# Shaping a nanobody against a DUF6176 family protein

The nanobody covered a surface of its target, a DUF6176 family protein, where helices bearing both hydrophobic and polar side chains met neighboring strands and loops.

Target sequence: MLELEGFPIFSNKIEKAKDWMAFLKTNQKAVNRTLINENMVSEQIFSLTINNTFYLCWYSQQTKPSQPVQQSTDPVDIKHVQFWNECVDNSKPTLKFKLENSFTPT

Starting nanobody: QVQLVESGGGLVQPGGSLRLSCVDSRSSFDYYFKNWYRQAPGKERELVAALIIGGYTNYADSVKGRFTISRDNAKNTVYLQMRDLKPEDTAVYYCNLLKYMSSEPAPWGQGTQVTVSS

In silico complex, binder last:
Amino acid sequence: MLELEGFPIFSNKIEKAKDWMAFLKTNQKAVNRTLINENMVSEQIFSLTINNTFYLCWYSQQTKPSQPVQQSTDPVDIKHVQFWNECVDNSKPTLKFKLENSFTPT
Amino acid sequence: QVQLVESGGGLVQPGGSLRLSCVDSRSSFDYYFKNWYRQAPGKERELVAALIIGGYTNYADSVKGRFTISRDNAKNTVYLQMRDLKPEDTAVYYCNLLKYMSSEPAPWGQGTQVTVSS
Repeated sequence: MLELEGFPIFSNKIEKAKDWMAFLKTNQKAVNRTLINENMVSEQIFSLTINNTFYLCWYSQQTKPSQPVQQSTDPVDIKHVQFWNECVDNSKPTLKFKLENSFTPT
Repeated sequence: QVQLVESGGGLVQPGGSLRLSCVDSRSSFDYYFKNWYRQAPGKERELVAALIIGGYTNYADSVKGRFTISRDNAKNTVYLQMRDLKPEDTAVYYCNLLKYMSSEPAPWGQGTQVTVSS
């Protein structure tokens, strides 16, 4: 299952969001391990700014529904979730994407 | 329809204590991250305390050691225990509960006023 969604970032937390992305990059091996535990095939994170709002956009592929991160004790997940909770402005709408087509060459 | 009700604010002298409550009747209460924000006159709303996965808590530097966030899952209630209150803690306090990686709206409620004055 492919998903793409953009989450708005508080305007005063954009630098923190960049620290968050650097944290994930520095801890790539541990992040990849947690993706396996979450039934993820792949996860890419993009950023963009629209109308002065900075977004982080997750593009992901899953083999089955993700398990809740709320049950994780992995230090990487805990810090990732702390960044999420601090940075994401849930008072603003997300960017939602509808998958229209998917083609894979043989 | 209002899903979150903040209460427990009031007028208190410096050094005093207050306990804020926030009731959320949604059935997924345990899965929500619990946050307290405040907004002082002329300032931006700021995160004060958070209770996230595994029972981990986060606090703004200005309130560490004085404020404690907690929950009662049986009552669908989140608390903010405030001790050693200072004039700079004067603000409207809001609770805000949200799920990780969810587009579910988390609108702001009316909040509860805390005034610290001699």

All structures and shifts in binding came from computation, not experiment. Numbering runs sequentially along each chain, without an antibody scheme. Each mutant was built on and compared with the best design so far, called the template.

## Around target N85 and N90

N35D, in CDR1, came out behind in the prediction. The binder's asparagine had hydrogen-bonded to target N85, and with aspartate no reliable binding mode emerged. Aspartate is similar in size but adds a charge and lacks the amide's hydrogen-bond donor, either of which may have mattered.

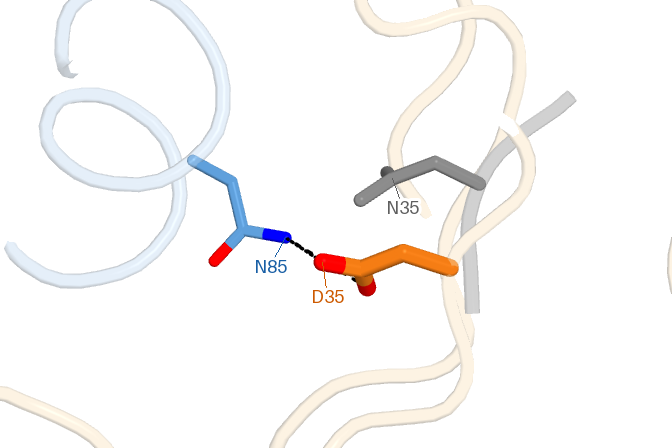
N35D beside target N85, with the old side chain in gray, the new in orange and target residues in blue. The close-ups each come from a single predicted structure, whose polar contacts are dashed; the text goes by what most predictions agree on, which may be fewer bonds.

F33L, also in CDR1, came out ahead in the prediction and became the template. Leucine lay against target V81 and N85, as phenylalanine had. Binder I53 and N58 gained contacts with target D77 and Q82, respectively, while binder L98 loosened from target N90. The smaller side chain may have let the binder settle differently against the helix.

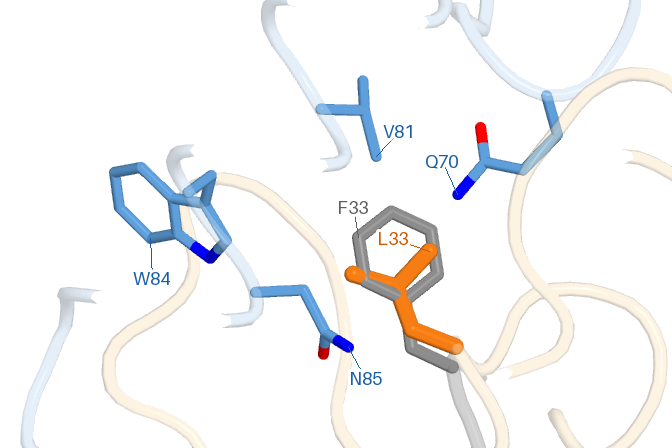
F33L with target Q70, V81, W84 and N85.

L98I, in CDR3, left predicted affinity about the same and was not kept. Leucine had only grazed target W84, N85 and N90. Isoleucine packed against both asparagines, but hydrocarbon contact with these polar residues apparently added little.

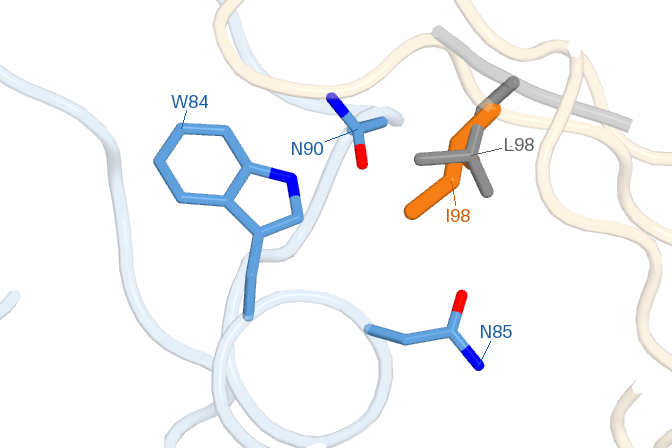
L98I with target W84, N85 and N90.

L98K was expected to enhance affinity and was carried forward. Lysine packed against target N85 and N90 and hydrogen-bonded to the backbone of target N85 and V88. Its amino group, which leucine and isoleucine lack, probably suited those carbonyls. New hydrogen bonds also linked the backbone of binder S102 and A106 to target N90, and binder S103 to target E5, although binder I53 left target D77.

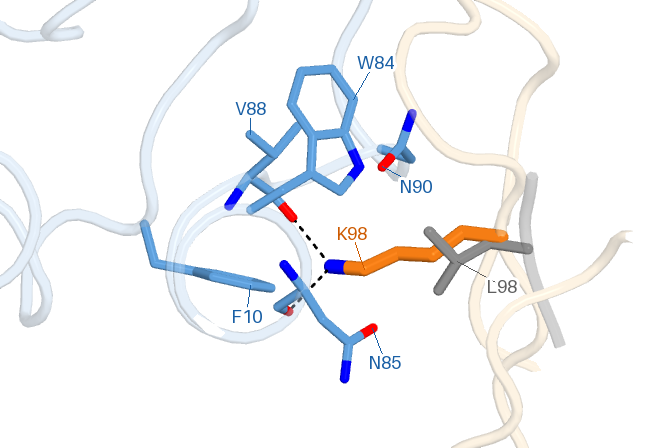
L98K with target F10, W84, N85, V88 and N90.

## The CDR3 tip and the patch around target W84

Y56K+M101F+S102T came out far behind in the prediction. In the template, CDR2's Y56 rested on target I78, while CDR3's M101 met target W58 and W84 and its S102 backbone bonded to target N90. The mutant could not be placed with confidence, and no single mutation could be blamed.

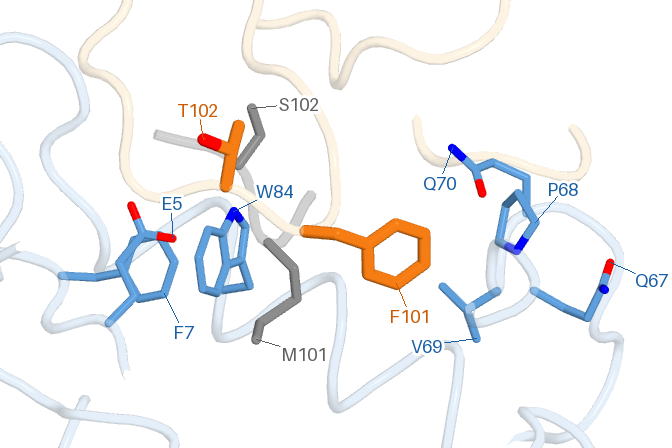
M101F+S102T laid onto the template's pose, with target residues including E5, F7, V69 and W84.

E104V, in CDR3, was expected to reduce affinity sharply. The glutamate had only brushed target N90, yet valine left no dependable model of the complex. The contacts did not explain the loss.

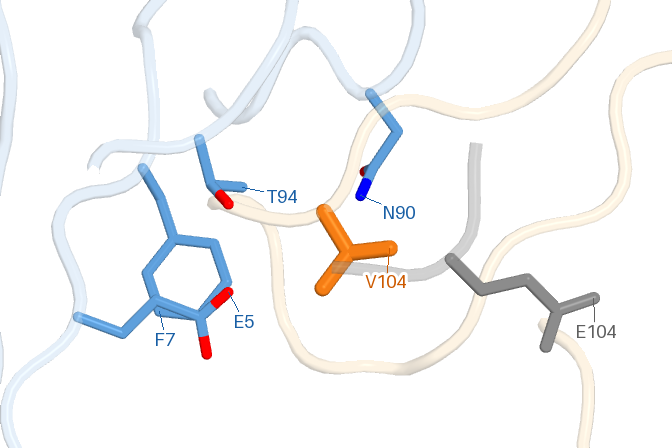
E104V laid onto the template's pose, with target E5, F7, N90 and T94.

With M101K the prediction was about level, so methionine stayed. Lysine preserved the packing against target W58 and W84 and added a salt bridge to target E43. The cost of partly burying a charge may have offset that new pairing.

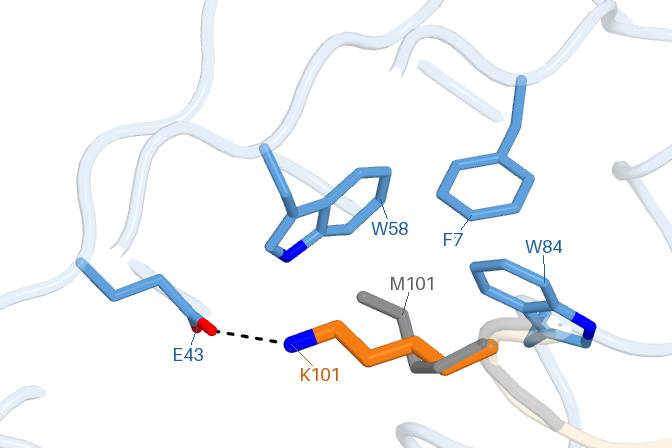
M101K with target F7, E43, W58 and W84.

Y100G, next door, came out far behind in the prediction. The tyrosine had nestled among target V69, H80, V81 and W84 and hydrogen-bonded to that histidine. Glycine gave no convincing complex, probably because it removed a central anchor and made the loop more flexible.

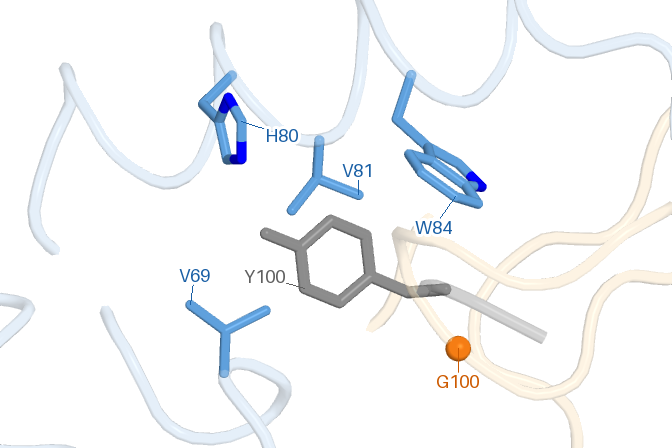
Y100G laid onto the template's pose, with target V69, H80, V81 and W84.

## Facing target W84 and N85

A large reduction in affinity was expected for N35V. Valine could not replace the hydrogen bond from binder N35 to target N85, and the binder's placement became uncertain. Together with the aspartate result, this suggested a need for a neutral, polar amide.

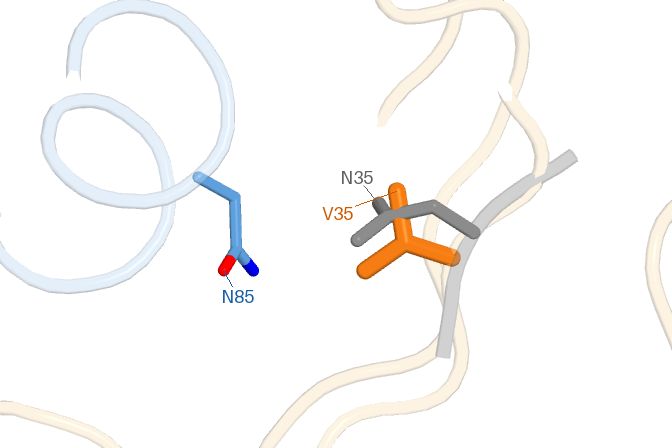
N35V beside target N85.

A50G, in CDR2, came out behind in the prediction. Both residues made only marginal contact with target N85, but binder I53 lost its packing against target V69. The alanine methyl group may have helped by steadying CDR2.

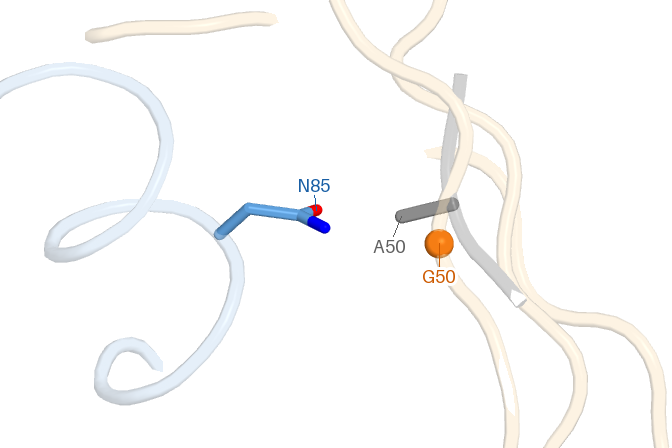
A50G beside target N85.

S102N was expected to reduce affinity greatly. The serine had bonded to target N90 through its backbone, whereas the asparagine mutant had no trustworthy pose. This part of CDR3 may have had little room for a larger side chain.

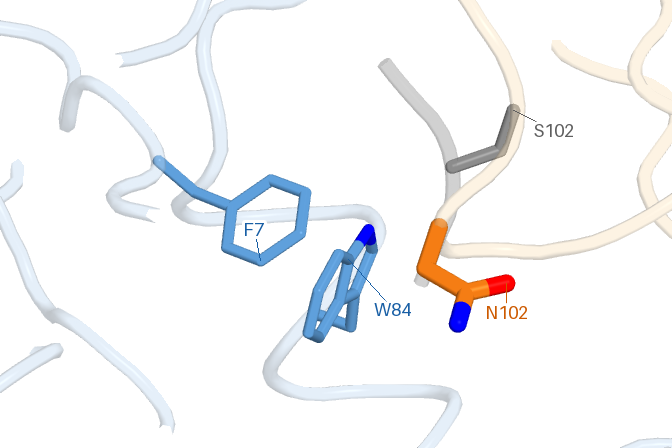
S102N with target F7 and W84.

## The flanks at target Q70 and N90

Y31H, in CDR1, made no appreciable difference to predicted affinity and was set aside. Both residues hydrogen-bonded to target Q70 through their backbone.

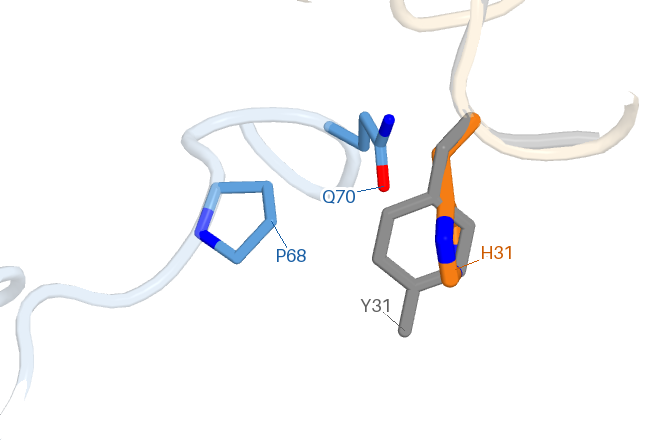
Y31H with target P68 and Q70.

Y31R also came out about even in the prediction, leaving the template unchanged. The backbone bond to target Q70 survived again, suggesting that this side chain mattered little.

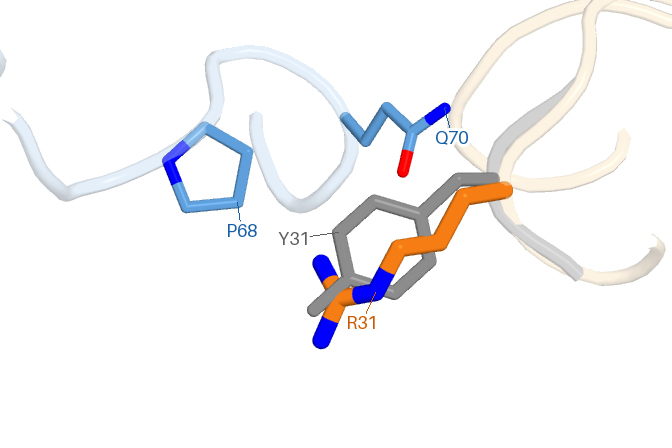
Y31R with target P68 and Q70.

Y31L+S102G+A106S came out ahead in the prediction and became the template. Binder L31 and S106 kept the backbone bonds to target Q70 and N90, respectively, though the alanine's packing was lost. Binder G102 gave up the bond to target N90 and only skimmed target F7, W84 and T94. Meanwhile, binder N96 and the L97 backbone gained hydrogen bonds to target N90, and binder S103 stopped packing against target T94. Glycine may have let CDR3 rearrange, but none of these mutations was tried alone.

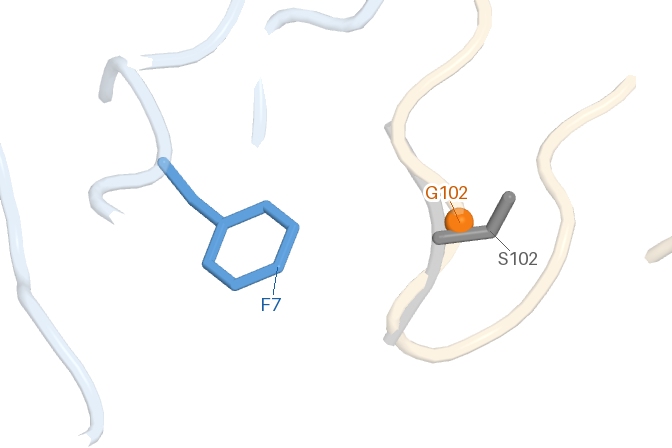
S102G beside target F7.

K98W+G102Y+S106A came out far behind in the prediction. Tryptophan packed against target W84, V88 and N90 and hydrogen-bonded to target N85, but lysine's bonds to the target backbone disappeared. Binder Y102 scarcely reached target F7. Binder A106 and L97 lacked the backbone bonds to target N90, binder S103 lost target E5, and binder I53 lost target V69. Aromatic packing apparently could not replace the polar network, although the mutations' separate effects remained unknown.

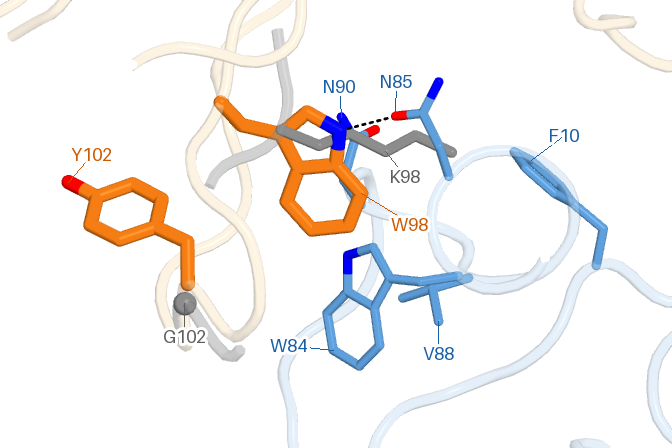
K98W+G102Y with target F10, W84, N85, V88 and N90.

I53R, in CDR2, was expected to leave affinity roughly unchanged and was not adopted. Isoleucine had packed against target V69, Q70, I78 and V81, whereas arginine only glanced off target Q70 and Q71. The contacts did not reveal why losing that packing was tolerated.

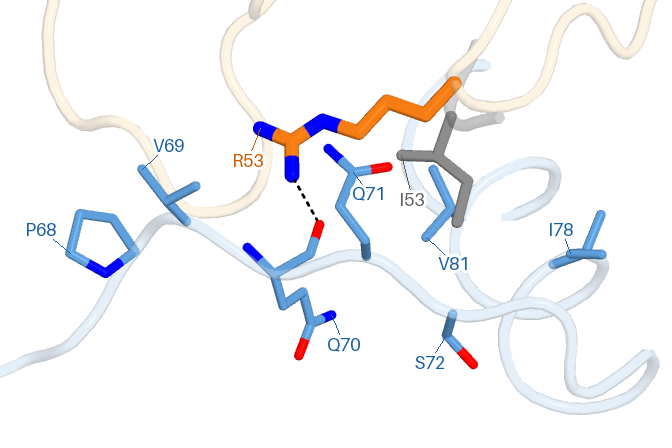
I53R with target residues including V69, Q70, Q71, I78 and V81.

## The whole interface

The best design carried Y31L+F33L+L98K+S102G+A106S. It came out far ahead of the starting nanobody in the prediction, and its interface was modelled with moderate confidence.

Final nanobody: QVQLVESGGGLVQPGGSLRLSCVDSRSSFDLYLKNWYRQAPGKERELVAALIIGGYTNYADSVKGRFTISRDNAKNTVYLQMRDLKPEDTAVYYCNLKKYMGSEPSPWGQGTQVTVSS

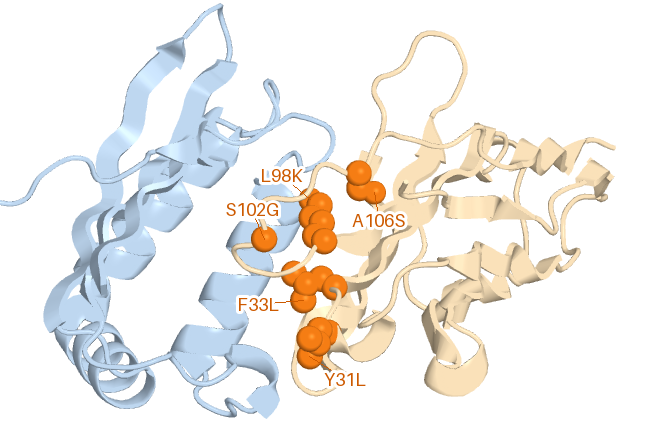
The final complex, with the target in pale blue, the binder in pale orange and side chains that differ from the start as orange spheres.

On the target's helices, the predictions favored an aromatic anchor at binder Y100, a neutral amide at binder N35 facing target N85, and leucine over phenylalanine at binder position 33. Toward target N90, they favored a long hydrogen-bond donor, binder K98, reaching the target backbone amid further hydrogen bonds from CDR3. Binder position 101 accepted a long, flexible methionine or lysine against target W58 and W84, while positions 31 and 53 tolerated the substitutions tried.

The predictions also favored keeping binder A50 and E104, along with a small residue at position 102. They argued against replacing the binder's N35 amide, stripping its Y100 ring, or loading its positions 98 and 102 together with bulky aromatics.